The target is a KTSC domain-containing protein from Methanoculleus, possibly just one domain of it.

Target sequence: MQRTAVTSAVIESIGYDRGSRALEIAFVDGWVVQYYQVPSTVYQDLVETMPPDPYFYGMIEGQYPSSPVKEAYR

Starting antibody Fv: VH: EVQLQESGPSLVKPSQTLSLTCSVTGDSVTSRIWSWIRKFPGNKLEYMGYIFSSGFTYYHPSLKSRISITRDTSKNQYYLQLNSVTTEDTATYYCASSKGDVWGAGTTVTVSS VL: DIVLTQSPATLSVTPGDSVSLSCRASQSVSTNLHWYQQKSHESPRLLIKYASTLESGIPSRFSGSGSGTDFTLSINSVETEDFGMYFCQQAFTSPVTFGGGTKLEIK

Predicted structure:
């Protein structure tokens, strides 16, 4: 999935597929996680937040079915 | 062109609730992330919190126990409530977009007995 | 919380001088550092976003540089309308924080 870079302490890049409603987040620690059944409005809020971190922790983490697609290596 | 205007009391007594209104024109209150920022005497700025397009809110940790940010989409307004104020809450209060490209003119609130 | 330290606190200059204002972060904020101007009796005005990107409508005599912990706002040939307060702001780590400001005043 194509991702756009962001500048935050926690999130490195964010991608979204409107057709599948899948949100993909690459984290600074190396993890890449896909979140499923994510409304496009949630994606819009996430990318418009400065920084995205509070929105991620408040609205996304633990709120949607998810699967890691790359584990952090450190 | 987007314009923001703060309104509310200029004087609030200690222990009371400070309530402010931000009126948004030229854009919808649900189309952006809107914030409250305050400037203390001595030019210290503090980002108080914001309300997201979805209605989710984020608050500065030091204010979390006494702050509330809400909105009314029919009036195209969003609001600040700050409970249990003290003289240390005396400041100029601004509404602004989260990106910082649009600001209201500010309203000065004095907390004094 | 990330503390932003601006220096000097006051900078006295003559119109036409070129100046640099410093903002130092207590830990890295990458390039998520923004500059605001506030003149007397006005609201803040965004000048520079993401360390070096000039906001639309801001004169080209303003520029920003830096990344990580050390940032600079430069004004080439200060004009009389440039006097006022300047604040840096980071939005890399929550909570969003501001520097204490630099006052640019006429000598």
């Amino acid at each position: 999935m194509q991702r756009t870079a962001v500048t935050s302490a926690v999130i490195e890049s964010i991608g979204y597929d409107r057709g599948s409603r899948a949100l993909e987040i690459a984290f600074v620690d190396g993890w890449v996680v896909q979140y499923y059944q994510v409304p496009s409005t949630v994606y819009q809020d996430l990318v418009e937040t400065m920084p995205p971190d509070p929105y991620f922790y408040g609205m996304i983490e633990g709120q949607y079915p998810s699967s890691p697609v790359k584990e952090a290596y450190r | 062109e987007v314009q923001l205007q703060e309104s509310g009391p200029s004087l609030v007594k200690p222990s009371q609730t400070l309530s402010l209104t931000c009126s948004v024109t030229g854009d919808s209150v649900t189309s952006r992330i809107w914030s409250w920022i305050r400037k203390f005497p001595g030019n210290k700025l503090e980002y108080m919190g914001y309300i997201f397009s979805s209605g989710f809110t984020y608050y500065h940790p030091s204010l979390k126990s006494r702050i509330s940010i809400t909105r009314d989409t029919s009036k195209n307004q969003y609001y600040l409530q700050l409970n249990s104020v003290t003289t240390e809450d005396t400041a100029t209060y601004y509404c602004a977009s989260s990106k910082g490209d649009v600001w209201g003119a500010g309203t000065t609130v004095t907390v004094s007995s | 919380d990330i503390v932003l330290t601006q220096s000097p606190a006051t900078l006295s200059v003559t119109p036409g001088d070129s100046v640099s204002l410093s903002c130092r972060a207590s830990q890295s904020v990458s390039t998520n550092l923004h500059w605001y101007q506030q003149k007397s009796h006005e609201s803040p005005r965004l000048l520079i976003k993401y360390a070096s990107t000039l906001e639309s409508g801001i004169p080209s005599r303003f520029s920003g540089s830096g990344s990580g912990t050390d940032f600079t706002l430069s004004i080439n040939s200060v004009e009389t309308e440039d006097f006022g307060m300047y604040f840096c702001q980071q939005a890399f780590t929550s909570p969003v924080t501001f520097g204490g400001g630099t006052k640019l005043e006429i000598k």

The site combines a loop at Thr7 to Ala9 with a stretch from Asp45 to Met59, where a loop carrying Met50 joins two helices. Antibody residues are always marked VH or VL, and unmarked residues are the target's. Numbering is sequential along each chain, not by an antibody scheme. All structures are computed models, and all binding outcomes are predicted from them, not measured.

## Mutant 1: VH 58 and VL 32

VH Tyr58 rests against Pro54, while VL Asn32 touches Thr7 and hydrogen-bonds to its backbone. What happens with asparagine in place of VH Tyr58 and phenylalanine in place of VL Asn32?

Predicted affinity decreases sharply, and no reliable binding mode emerges. Asparagine offers proline no ring to lie against, and phenylalanine's side chain cannot make the hydrogen bond, so either mutation could be responsible.

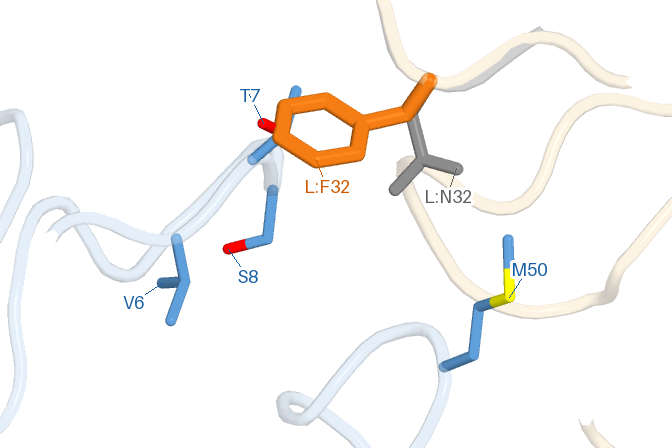
Phenylalanine (orange) in place of VL Asn32 (gray), overlaid on the earlier pose, with target Val6, Thr7, Ser8 and Met50 (blue). Only one of the repeated predictions is pictured each time, with dashes for its possible hydrogen bonds; the description keeps to bonds found in a majority of the models.

## Mutant 2: VL 92

VL Phe92 lies along Thr7, Ser8 and Ala9, sharing a backbone-to-backbone hydrogen bond with Ala9. What does valine in its place do?

It causes a large decrease in predicted affinity and leaves the pose uncertain. Valine keeps the backbone groups but probably covers too little of the loop.

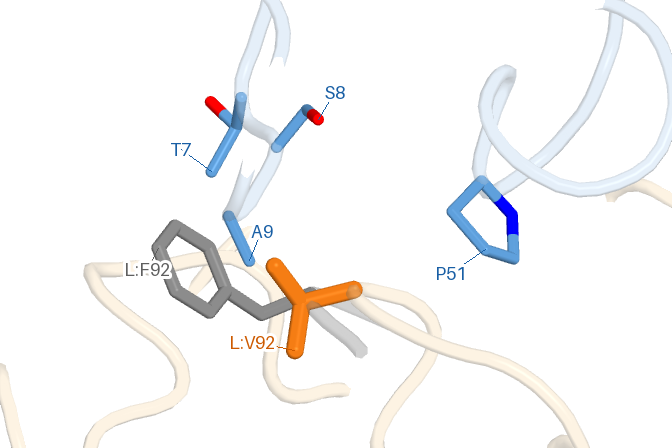
Valine in place of VL Phe92, with Thr7, Ser8, Ala9 and Pro51.

## Mutant 3: VH 33 and 52, VL 50 and 91

VH Ile33 contacts Glu48 and Thr49, and VH Phe52 contacts Asp45, Thr49 and Tyr55. VL Tyr50 grazes Thr7 and Met50, and VL Ala91 sits against Met50. What follows from phenylalanine, glycine, tryptophan and aspartate in their respective places?

Predicted affinity decreases steeply, with no dependable pose. Losing the VH 52 ring and putting a charge beside nonpolar Met50 are plausible costs, though neither is isolated.

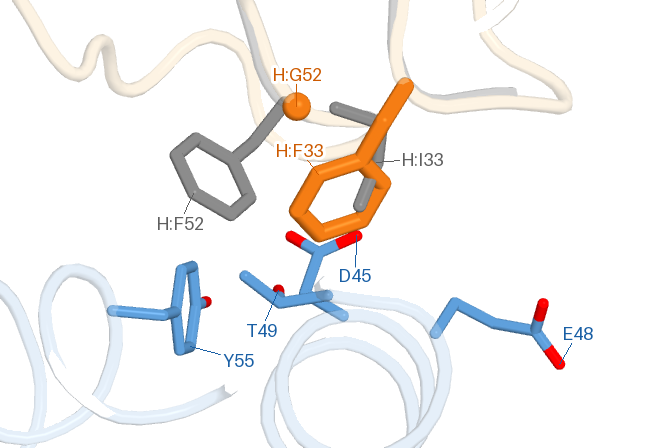
Phenylalanine and glycine in place of VH Ile33 and VH Phe52, overlaid on the earlier pose, with Asp45, Glu48, Thr49 and Tyr55.

## Mutant 4: VH 33

How does methionine in place of VH Ile33, against Glu48 and Thr49, fare alone?

The decrease in predicted affinity is large, and the binder's placement becomes unclear. Both side chains are hydrophobic, so isoleucine's compact, branched shape probably matters.

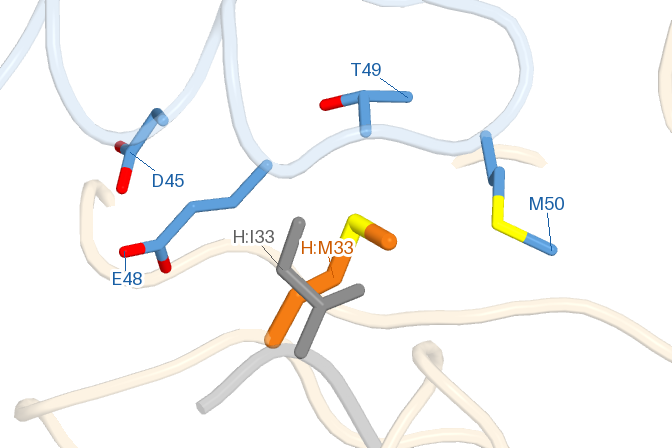
Methionine in place of VH Ile33, with Asp45, Glu48, Thr49 and Met50.

## Mutant 5: VH 33, 50 and 98, VL 29

Glycine goes in place of VH Ile33, again at Glu48 and Thr49. Three residues with faint contacts also change: asparagine replaces VH Tyr50 (near Thr49, Met50 and Pro51), isoleucine replaces VH Ser98 (near Glu48 and Met50), and threonine replaces VL Val29 (near Thr7). What is the effect?

Predicted affinity decreases greatly, without a trustworthy pose. Glycine may leave a hollow over Glu48 and Thr49, but the other mutations could contribute.

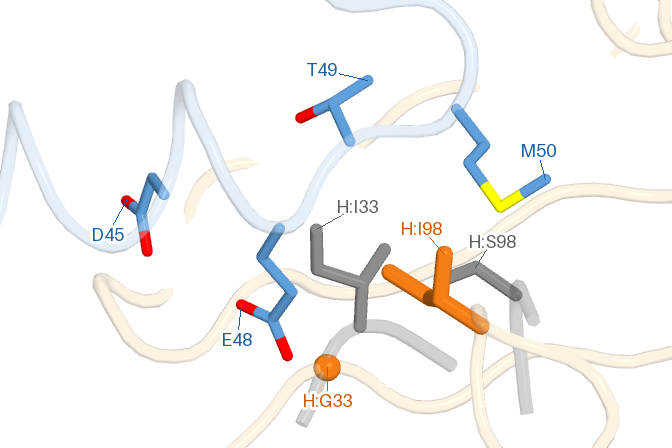
Glycine and isoleucine in place of VH Ile33 and VH Ser98, with Asp45, Glu48, Thr49 and Met50.

## Mutant 6: VH 56 and 58, VL 92 and 94

VH Phe56 covers Tyr55, Gly58 and Met59, VH Tyr58 meets Pro54, VL Phe92 lines the Thr7 loop, and VL Ser94 brushes Pro51 and Pro54. What if they become glycine, phenylalanine, isoleucine and alanine, respectively?

Predicted affinity decreases, and the pose is doubtful. Two contacting rings disappear, a likely cost, though it is unclear why this mutant suffers less than the one with valine alone at VL 92.

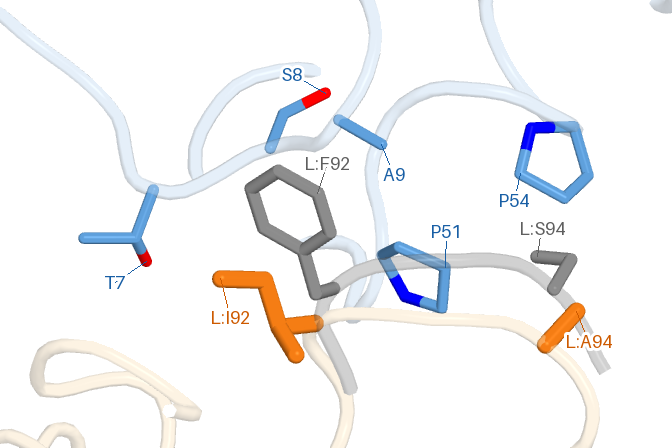
Isoleucine and alanine in place of VL Phe92 and VL Ser94, with Thr7, Ser8, Ala9, Pro51 and Pro54.

## Mutant 7: VH 52, 56 and 98, VL 92

Leucine and serine go in place of VH Phe52 and VH Phe56, which both touch Tyr55. Glutamine replaces VH Ser98, near Glu48 and Met50, and isoleucine replaces VL Phe92 on the Thr7 loop. How does binding respond?

A steep decrease in predicted affinity follows, and the model settles on no clear arrangement. Removing three aromatic rings probably strips away too much contact surface.

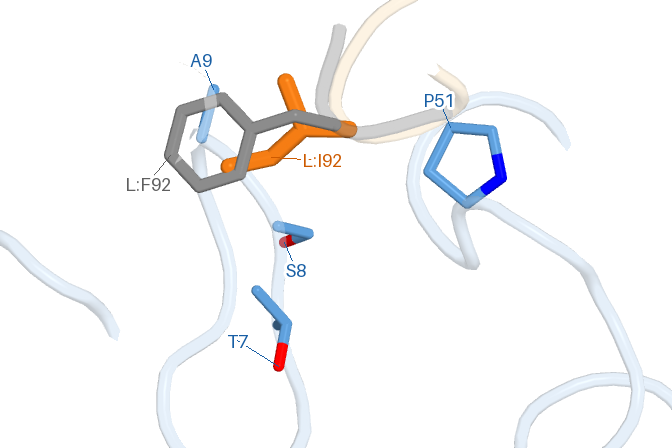
Isoleucine in place of VL Phe92, overlaid on the earlier pose, with Thr7, Ser8, Ala9 and Pro51.

## Mutant 8: VL 92

What about tryptophan in place of VL Phe92, alongside Thr7, Ser8 and Ala9?

Predicted affinity decreases, though less than with valine, and the pose is unreliable. An aromatic ring may retain some of the fit, but the loop seems to prefer phenylalanine's size.

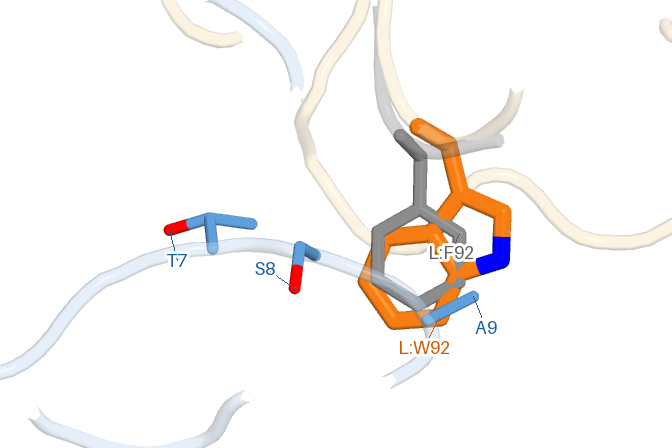
Tryptophan in place of VL Phe92, with Thr7, Ser8 and Ala9.

## Mutant 9: VH 33 and VL 91

What comes of threonine in place of VH Ile33, against Glu48 and Thr49, together with methionine in place of VL Ala91, against Met50?

Predicted affinity decreases heavily, and no convincing pose is found. Threonine is branched but smaller and more polar than isoleucine, while the new methionine may crowd Met50. The starting antibody remains the best design so far.

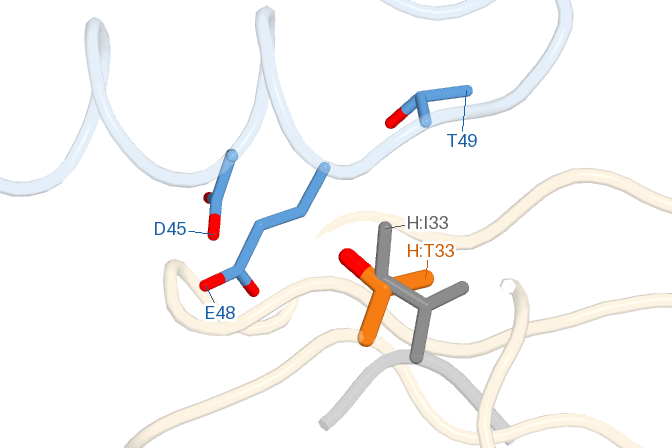
Threonine in place of VH Ile33, with Asp45, Glu48 and Thr49.

## Mutant 10: VH 99

VH Lys99 only skims Glu48 and Met50. What does histidine in its place change?

Predicted affinity stays about level, and the mutation is not kept. Histidine hydrogen-bonds to both the backbone and side chain of Glu48. Those bonds may merely offset the loss of lysine's positive charge near an acidic residue.

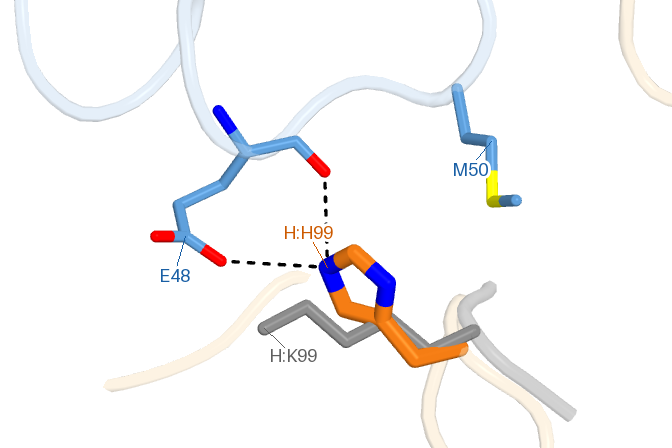
Histidine in place of VH Lys99, with Glu48 and Met50.

## Mutant 11: VH 54 and VL 91

VH Ser54 hydrogen-bonds to Asp45 through its backbone and side chain, and VL Ala91 contacts Met50. What results from threonine in place of VH Ser54 and glycine in place of VL Ala91?

Predicted affinity increases, and both mutations carry forward. VH Thr54 keeps the Asp45 bonds, adds one to Tyr55, and nestles against Thr41 and Val42. VL Gly91 only grazes Thr7, Met50 and Pro51, while VL Asn32 shifts its packing from Thr7 to Met50. Threonine's extra methyl plausibly fills spare room, and glycine may give Met50 space, but their contributions cannot be separated.

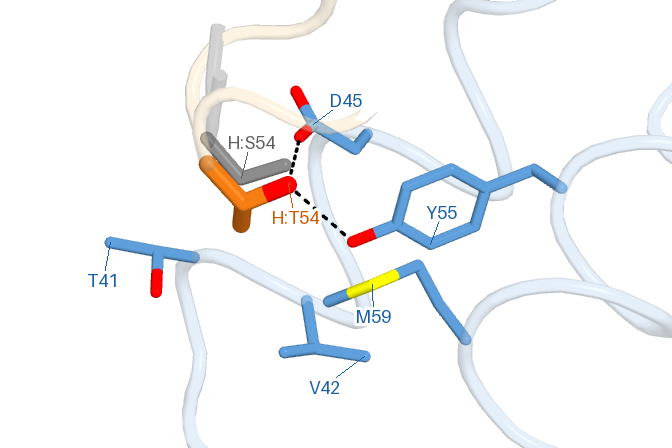
Threonine in place of VH Ser54, with Thr41, Val42, Asp45, Tyr55 and Met59.

## Mutant 12: VL 93

VL Thr93 lightly touches Ala9 and Pro51. How does aspartate in its place compare with the best design so far?

It increases predicted affinity and is kept. VL Asp93 sits more firmly against Ala9, which may help. It also lies near Asp53, whose like charge should repel it, so the contacts explain the gain only partly.

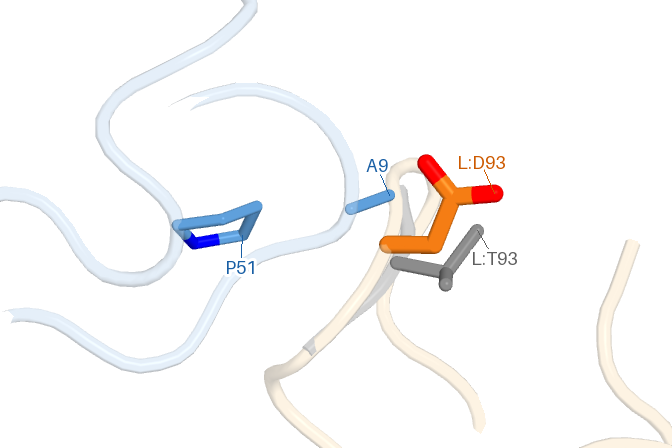
Aspartate in place of VL Thr93, with Ala9 and Pro51.

## Mutant 13: VH 56, VL 91 to 93

Asparagine goes in place of both VH Phe56, over Tyr55, Gly58 and Met59, and VL Phe92, along the Thr7 loop. VL Gly91, near Met50, returns to alanine, and VL Asp93, against Ala9, returns to threonine. Where does this leave binding?

Predicted affinity decreases sharply, and the pose is unresolved. The starting design accommodates both restored residues, so the likelier cause is trading two broad rings for small polar amides.

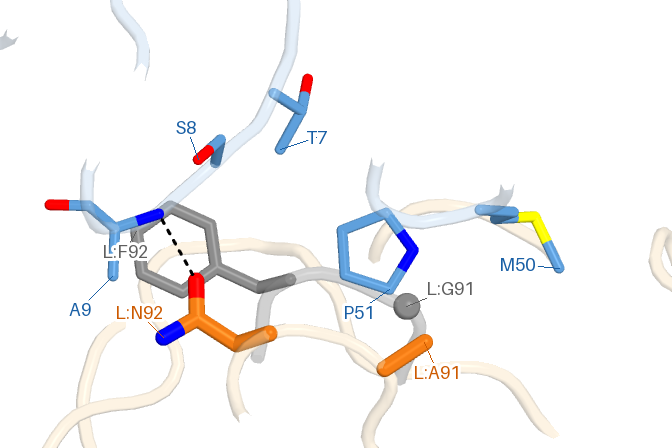
Asparagine and alanine in place of VL Phe92 and VL Gly91, with Thr7, Ser8, Ala9, Met50 and Pro51.

## Mutant 14: VH 57, 98, 99 and 101

VH Ser98 and VH Lys99 just reach Glu48, while VH Thr57 and VH Asp101 have no stable target contact. What happens with asparagine, arginine, isoleucine and glutamate in their respective places?

Predicted affinity increases, and all four join the best design so far. VH Arg99 hydrogen-bonds to the backbone of Val47 and Glu48 and lies against Glu48 and Met50. VH Asn98 brushes Glu48, Thr49 and Met50, while the other two still make no lasting contact. Arginine is the likeliest contributor, since unlike histidine it adds bonds while keeping a full positive charge, but it is never tested alone.

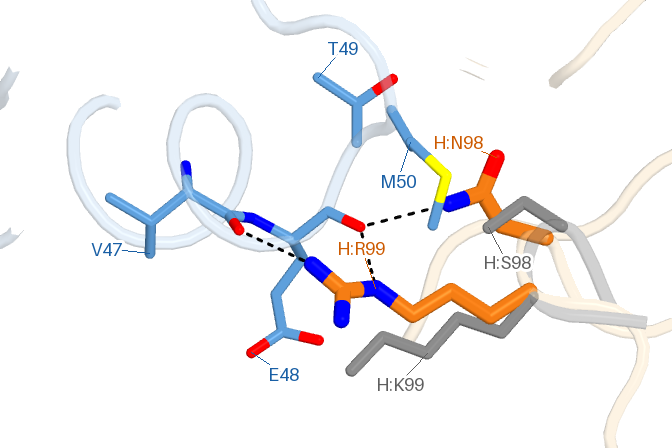
Arginine and asparagine in place of VH Lys99 and VH Ser98, with Val47, Glu48, Thr49 and Met50.

## Mutant 15: VH 52 and VL 30

VH Phe52 contacts Asp45, Thr49 and Tyr55, and VL Ser30 contacts Thr7. What do tyrosine and valine in their respective places bring?

Predicted affinity is essentially unchanged, and neither is retained. Both preserve the old contacts, and VH Tyr52 adds a hydrogen bond to Thr49. VH Asn98 gains a bond to Met50's backbone, but VL Asn32 loses its packing against Met50, so gains and losses may cancel.

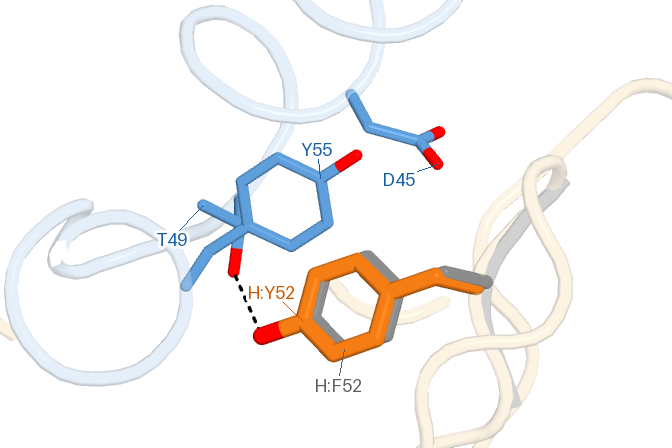
Tyrosine in place of VH Phe52, with Asp45, Thr49 and Tyr55.

## Mutant 16: VH 56 and VL 96

VH Phe56 covers Tyr55, Gly58 and Met59, and VL Val96 skims Met50 and Pro51. What is the result of tyrosine in place of VH Phe56 and leucine in place of VL Val96?

Predicted affinity decreases greatly. Both new residues keep the same neighbors, yet VL Ser30 loses its packing against Thr7, and VL Asn32 against Met50. Added bulk may nudge the VL loops out of position, though the contacts hardly explain so large a decrease.

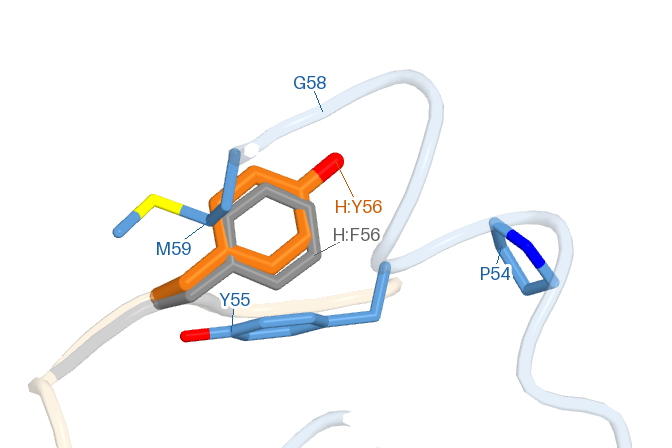
Tyrosine in place of VH Phe56, with Pro54, Tyr55, Gly58 and Met59.

## What the target favors

The best design overall is mutant 14, with a confidently modeled interface and far higher predicted affinity than the start. It carries VH Thr54, Ile57, Asn98, Arg99 and Glu101, with VL Gly91 and Asp93.

Its sequence: VH: EVQLQESGPSLVKPSQTLSLTCSVTGDSVTSRIWSWIRKFPGNKLEYMGYIFSTGFIYYHPSLKSRISITRDTSKNQYYLQLNSVTTEDTATYYCASNRGEVWGAGTTVTVSS VL: DIVLTQSPATLSVTPGDSVSLSCRASQSVSTNLHWYQQKSHESPRLLIKYASTLESGIPSRFSGSGSGTDFTLSINSVETEDFGMYFCQQGFDSPVTFGGGTKLEIK

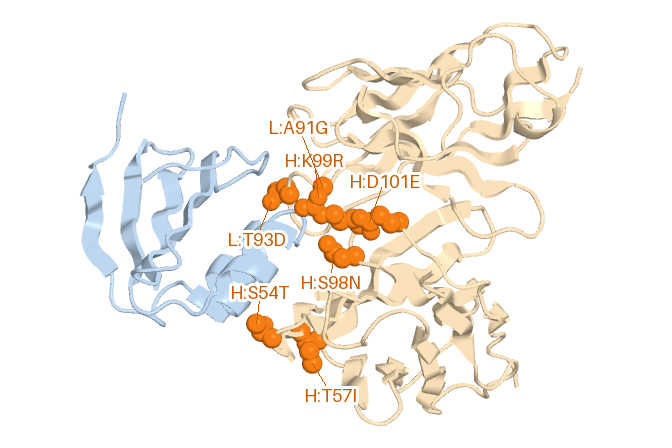
The final complex, with the target pale blue, the binder pale orange and side chains that differ from the start as orange spheres.

The predictions favor closely fitted hydrophobic side chains: isoleucine at VH 33 against Glu48 and Thr49, and phenylalanine at VL 92 along Thr7 to Ala9. Single replacements at either position lower predicted affinity. Mutants with several mutations also support keeping rings at VH 52, 56 and 58 around Pro54 and Tyr55, with phenylalanine or tyrosine at VH 52 and phenylalanine at VH 56.

Among polar contacts, the models favor small hydroxyl side chains at VH 53 and 54 for Asp45, with threonine at VH 54 also reaching Thr41 and Val42. They favor arginine at VH 99 for Val47 and Glu48, asparagine at VL 32 for Thr7, and aspartate at VL 93 beside Ala9. Met50, flanked by VL His34 and VL Tyr50, appears to need a small neighbor at VL 91.

The predictions argue against removing the contacting rings, reshaping VH 33 or VL 92, or adding bulk or charge at VL 91. Extra hydrogen bonds do not by themselves guarantee higher predicted affinity.